The target is a DUF4352 domain-containing protein from Mediterraneibacter.

Target sequence: MRKKIIIMTAIVLFGGFIAGYRNINQKYPARKVETAEKGESLEFLDGVKISANGVKWLSTEEQAAIYENSGIDTSKVNYDTKIIEVSVCLKNTTEEEKEVPITYLSLETTGVGTAISQELLMGNSEHYGSMVEKLEPGEEKVVTYPYEMCSIWFHKKDWENVEKRSFWLTFSSYPDKIVLYL

Starting minibinder: SPELVLTEESIADFMKIGEEVEDLNDLFKALFKYRQKLLKEQSEGLDDESKASVKQSSQFVANEVFNALLAQRQ

A model of the two together, with the target as the first chain:
């Protein structure tokens, strides 16, 4: 019994990772997918709307500060990183307080996806949003989250132009999927 | 590419944290702390590309664990 539970959990976790990059729409075609263009909003949770509110690629100086606050020494690796800050607008359209687990939003571009950089988030908590945002009735809030792109995930030409690529946020909450173009 | 490996012990530890921590932000922080321990242990001795791959995997694992624990509470 315990071994079956562990195997099932490991399969779900591994499958979620693989499906997130390759096959989620192919394996689960009946799944509802809601998309929004830049500036449009979607229902993220019951009574909570989300929209894209901007992206910012950090400068070298800005990145150094964010890494320093997280205790990360980037001079010791043989690849480049770029921090992209993604801002979203959250609105609680209800009369009750809502808890919004926003940290599940993955950042994707063609062939590459990543989760929020939890190390950068935790080391810079006064700058970034919470892992779970609490919204009072009627509250509208803009929150910003850090993502890292690593040069080793891209072909060289793609990396040289990474800031010109199209990006989007995704979130999968059974039975729905959200795609929010940036 | 190498990925973060979950064992019988690590899955049980994640589930125990999920049972003991009620507040969702505190839950995420506790899961993050435990994942950082696993990441450090499993990254030791790897080259830079393998370390980056395990780190990326660990971020998705942490999100999937948190999502699974949320689903159990509902």

All structures here are computed, so every effect on binding is a prediction rather than a measurement.

With E8R in place, the binder is predicted to bind worse. Neither side chain at this first-helix position holds a steady target contact. The pose shifts, and the binder's Gln59 and Asn63 lose hydrogen bonds to target Gln118, but the contacts don't explain why the charge reversal does this.

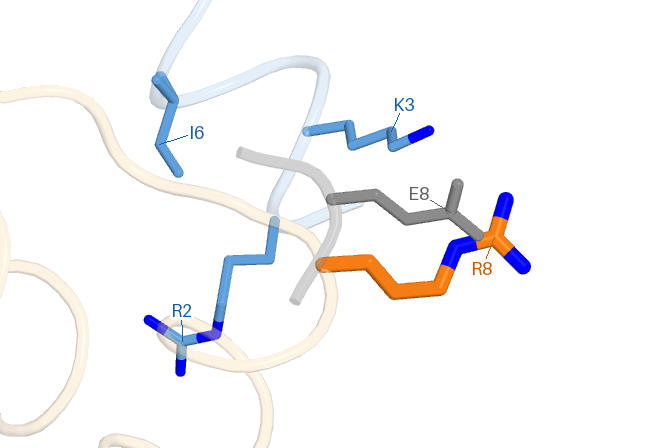
E8R near target Arg2, Lys3 and Ile6, with the old side chain in gray, the new in orange and the target's residues in blue. These views use one predicted model apiece and draw its polar contacts as dashes; only those that persist from model to model count as bonds in the text.

The next mutant, N25M+Q36R, is predicted to reduce affinity. In the binder's second helix, Asn25 hydrogen-bonds to the backbone of target Val132. Methionine's side chain cannot donate that bond and rests against target Met131 instead. Arg36 only grazes target Glu119, which Gln36 lay against, and the pose moves. Either replacement could be responsible.

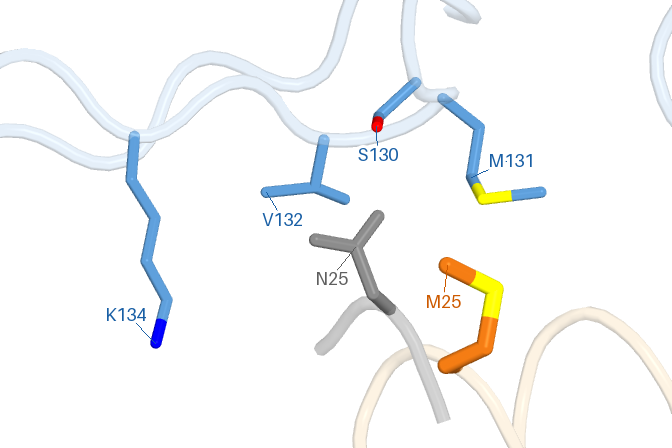
N25M with target Ser130, Met131, Val132 and Lys134.

Judged against the incumbent, still the starting design, the modeled effect of M15Q is neutral. In the first helix, glutamine reaches target Lys4 and Ile5 where methionine had no stable partner, evidently to little benefit. We keep the incumbent.

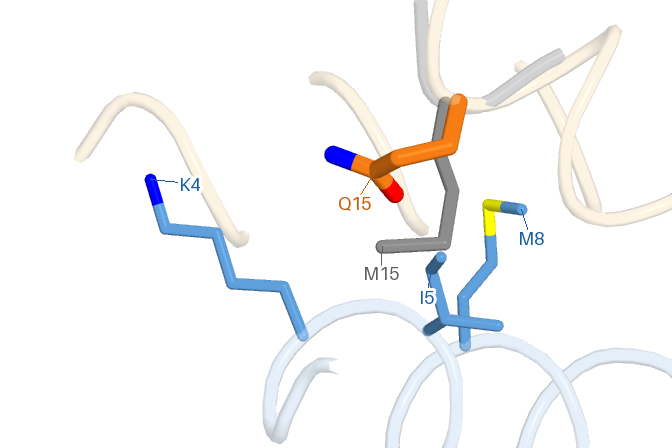
M15Q with target Lys4, Ile5 and Met8.

With L6P+Q56V, we expect about the same binding. Pro6, in a binder loop, picks up target Ile11. In the third helix, Val56 keeps glutamine's contact with target Trp153 but cannot hydrogen-bond to the target's Gly113 backbone. The pose shifts, gains may offset losses, and the incumbent stays.

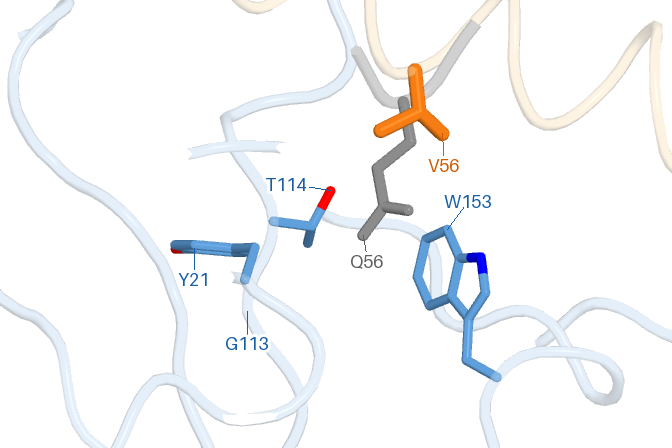
Q56V with target Tyr21, Gly113, Thr114 and Trp153.

F60G+N67E comes out as affinity-reducing in the prediction. The binder's Phe60, in the third helix, covers target Tyr21, Gly113, Thr114 and Ala115. Glycine gives all that up and also tends to destabilize helices. Glu67 lies against target Tyr104 as asparagine did, so the missing ring is the likelier cause, though it isn't tested alone.

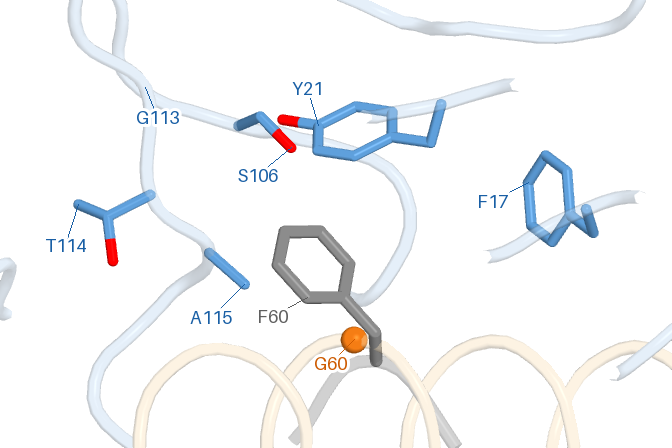
F60G with target Tyr21, Gly113, Thr114 and Ala115.

The computed effect of E8K+F60H is a reduction in binding. Binder position 8 still has no steady partner. His60 retains only Thr114 from the target patch that phenylalanine covered, suggesting that a smaller, more polar ring suits this surface poorly.

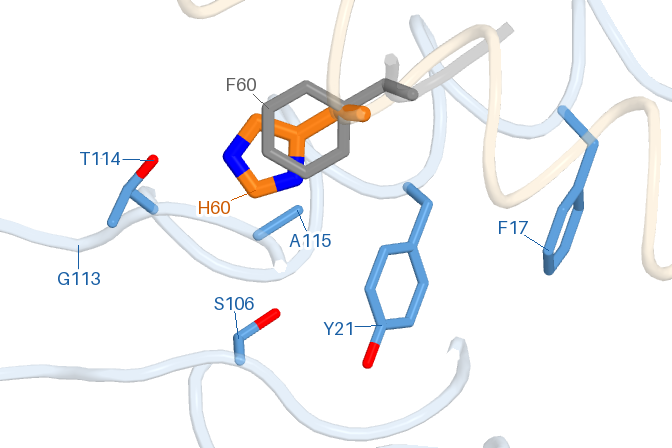
F60H with target Tyr21, Gly113, Thr114 and Ala115.

Given L24N+D48Q, the binder is expected to bind less well. In its second helix, Asn24 trades leucine's hydrophobic contact with target Val132 for a hydrogen bond to target Glu99. In its third, Gln48 stays against target Val77 and Tyr79 but loses aspartate's hydrogen bond to the neighboring Asn78 backbone. We cannot separate these costs.

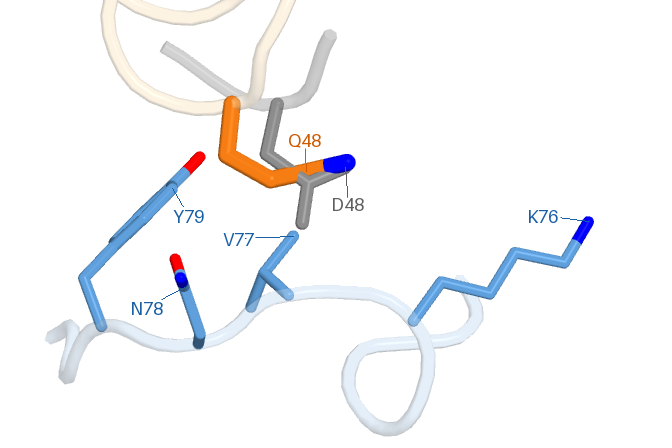
D48Q with target Lys76, Val77, Asn78 and Tyr79.

K29F+D48W is also predicted to lower affinity. Phe29, in the binder's second helix, meets target Met122 just as lysine did. The bulky Trp48 hydrogen-bonds to the backbone of target Lys76 and keeps Val77, but lets go of Asn78 and Tyr79. This target loop may prefer the short aspartate, although both of its replacements come with a second change.

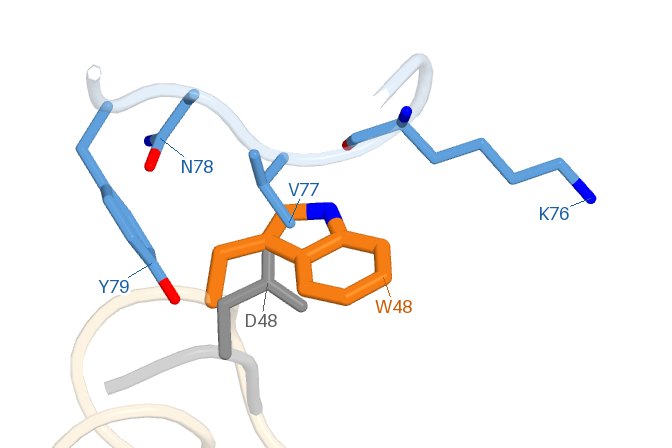
D48W with target Lys76, Val77, Asn78 and Tyr79.

Against the incumbent, F60L+F66M brings a predicted drop in binding. Both remove rings from the binder's third helix. Leu60 merely brushes target Ser106, Thr114 and Ala115, while Met66 loosens the contact with target Val132. The binder's Gln59 and Asn63 lose hydrogen bonds to target Gln118. Hydrophobicity alone seems a poor substitute for phenylalanine's flat shape.

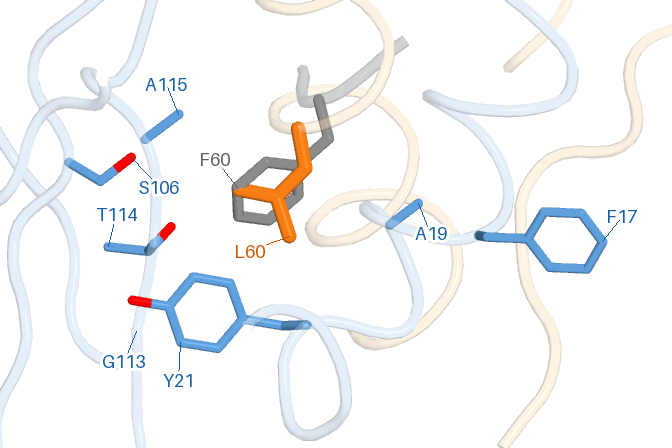
F60L with target Tyr21, Ser106, Thr114 and Ala115.

With E64D, modeled binding is essentially unchanged. This third-helix glutamate had no steady partner, and the shorter aspartate, with the same charge, only skims target Phe14 and Ile18. We don't carry it forward.

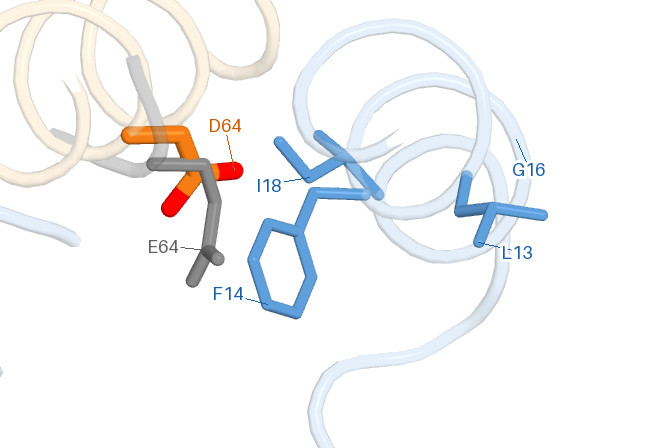
E64D with target Leu13, Phe14, Gly16 and Ile18.

E8K+E64A is predicted to be affinity-neutral, leaving the incumbent in place. Neither binder position engages the target steadily before or after. That E8K is tolerated here points to His60 as the problem in E8K+F60H.

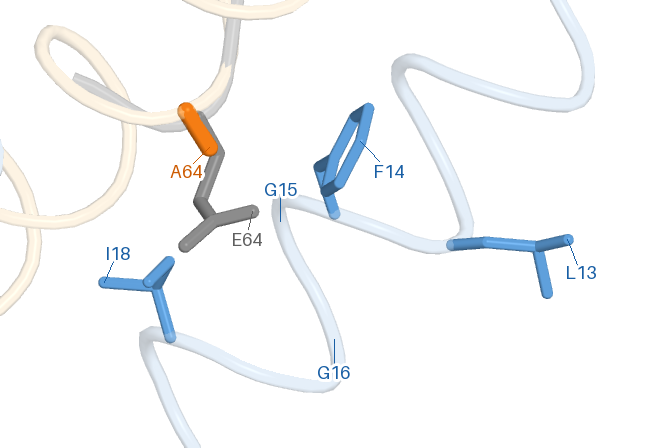
E64A with target Leu13, Phe14, Gly15 and Ile18.

The modeled effect of R35H+K55N is weaker binding. Arg35, in the binder's second helix, hydrogen-bonds to target Gln118 and forms a salt bridge with Glu119. Lys55, in its third, pairs with target Glu148. The shorter, largely uncharged replacements lose these contacts, and the pose shifts. These acidic target residues appear to favor long, positive partners.

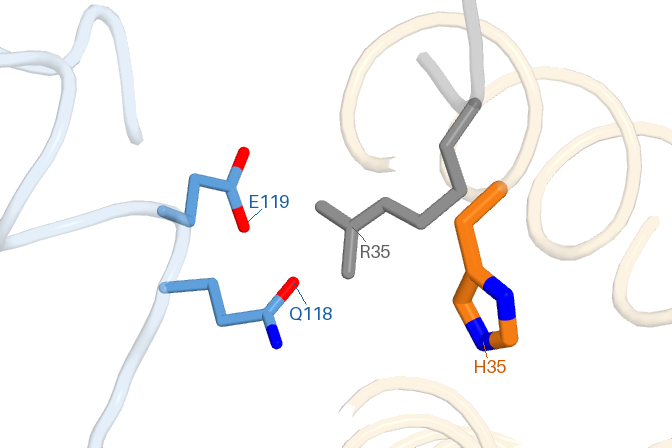
R35H with target Gln118 and Glu119.

With Q56H+E64D, the binder is predicted to bind better. His56 preserves glutamine's hydrogen bond to the target's Gly113 backbone and its contact with Trp153, while adding packing and a hydrogen bond at Thr114. Asp64 just brushes target Gly15. Since E64D alone was neutral, the polar ring probably matters more, though the two may cooperate. This mutant becomes the incumbent.

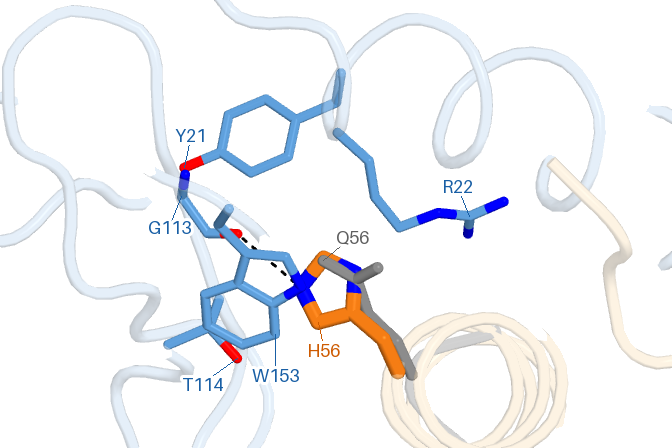
Q56H with target Gly113, Thr114 and Trp153.

On that background, M15Q+L39V is predicted to enhance affinity. The binder's Gln15 grazes target Ala10, whereas Met15 now lay against target Lys4. Val39, in the second helix, drops leucine's faint contact with target Glu119. These contacts don't explain the gain, and M15Q alone was neutral earlier. We carry both replacements forward.

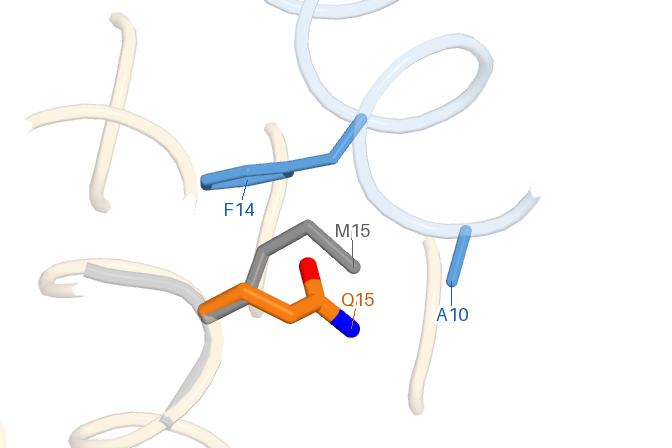
M15Q with target Ala10 and Phe14, the old binder laid onto the new pose.

Judged against this new incumbent, K55M+F66W reduces predicted binding. Met55 stays beside target Glu119 but forfeits the salt bridge to Glu148. The larger Trp66 keeps target Val132, trades Thr103 for Met131 and hydrogen-bonds to the Ile102 backbone. The pose shifts, however, and the binder's Asn25 and Asp48 lose their hydrogen bonds to the target backbone. Lost charge, added bulk or both may be at work.

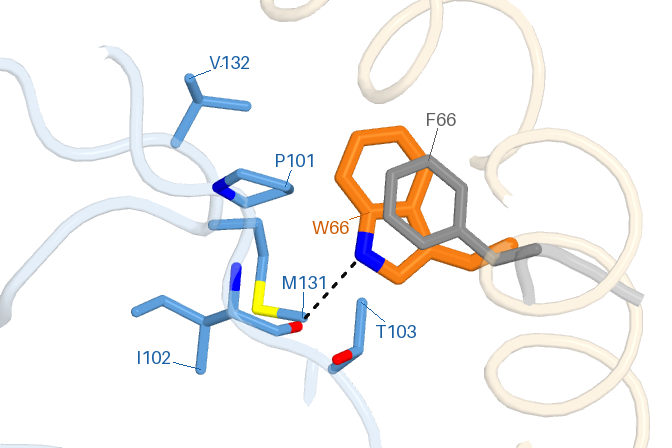
F66W with target Ile102, Thr103, Met131 and Val132.

With A62L, we expect tighter binding. Alanine in the binder's third helix scarcely reaches target Gln118, whereas leucine sits against it. The binder's Gln59 also gains packing and a hydrogen bond to the Gln118 backbone. The larger side chain plausibly fills spare room there, and we keep it.

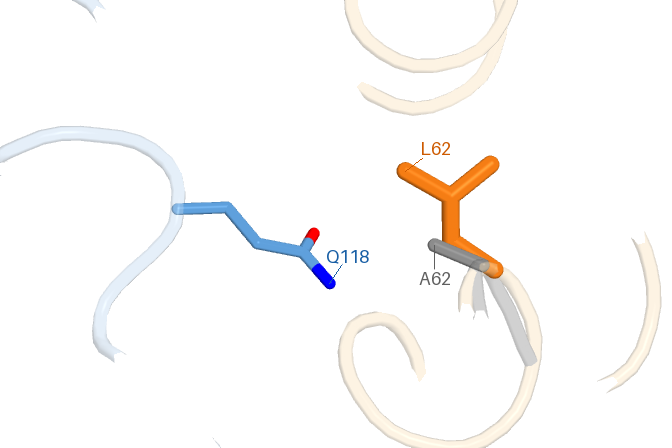
A62L with target Gln118.

That gives us the best design, M15Q+L39V+Q56H+A62L+E64D. It is predicted to bind far better than the start, with a confidently modeled interface.

Final sequence: SPELVLTEESIADFQKIGEEVEDLNDLFKALFKYRQKLVKEQSEGLDDESKASVKHSSQFVLNDVFNALLAQRQ

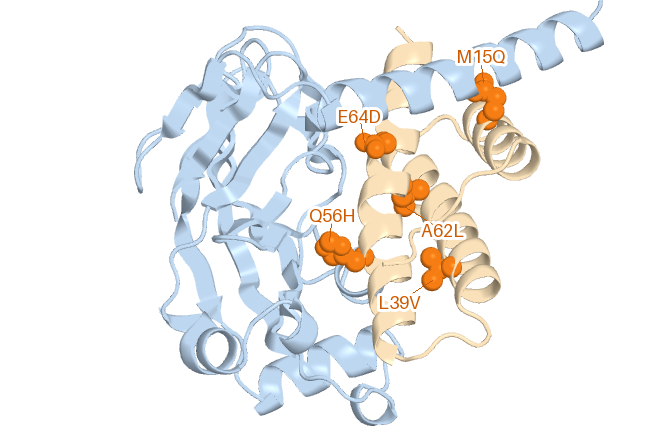
The final complex, with the target in pale blue, the binder in pale orange and side chains that differ from the start as orange spheres.

So what does this target want? The predictions favor a binder that surrounds target Gln118, with Phe28, Phe32 and Leu62 for packing and Arg35, Gln59 and Asn63 for hydrogen bonds. They favor positive charge at binder positions 35 and 55, near target Glu119, though Lys55's bridge to Glu148 is absent from the final model. The target's Gly113 to Ala115 stretch suits rings, a hydrogen-bonding histidine at 56 and phenylalanine at 60.

Around that center, the models favor the binder's Leu24, Asn25 and Phe66 at target Val132, and its short Asp48 at the target's Asn78 loop. In the final model, binder Asp64 also pairs with target Arg22, and the first and third helices meet target Phe14, though the value of these contacts is untested.

The predictions argue against shrinking Phe60, exchanging Phe66 for methionine or tryptophan, removing those positive charges, or giving up the hydrogen bonds from Asn25 and Asp48 to the target backbone. Those cautions come from paired replacements, so each is an inference about the individual position.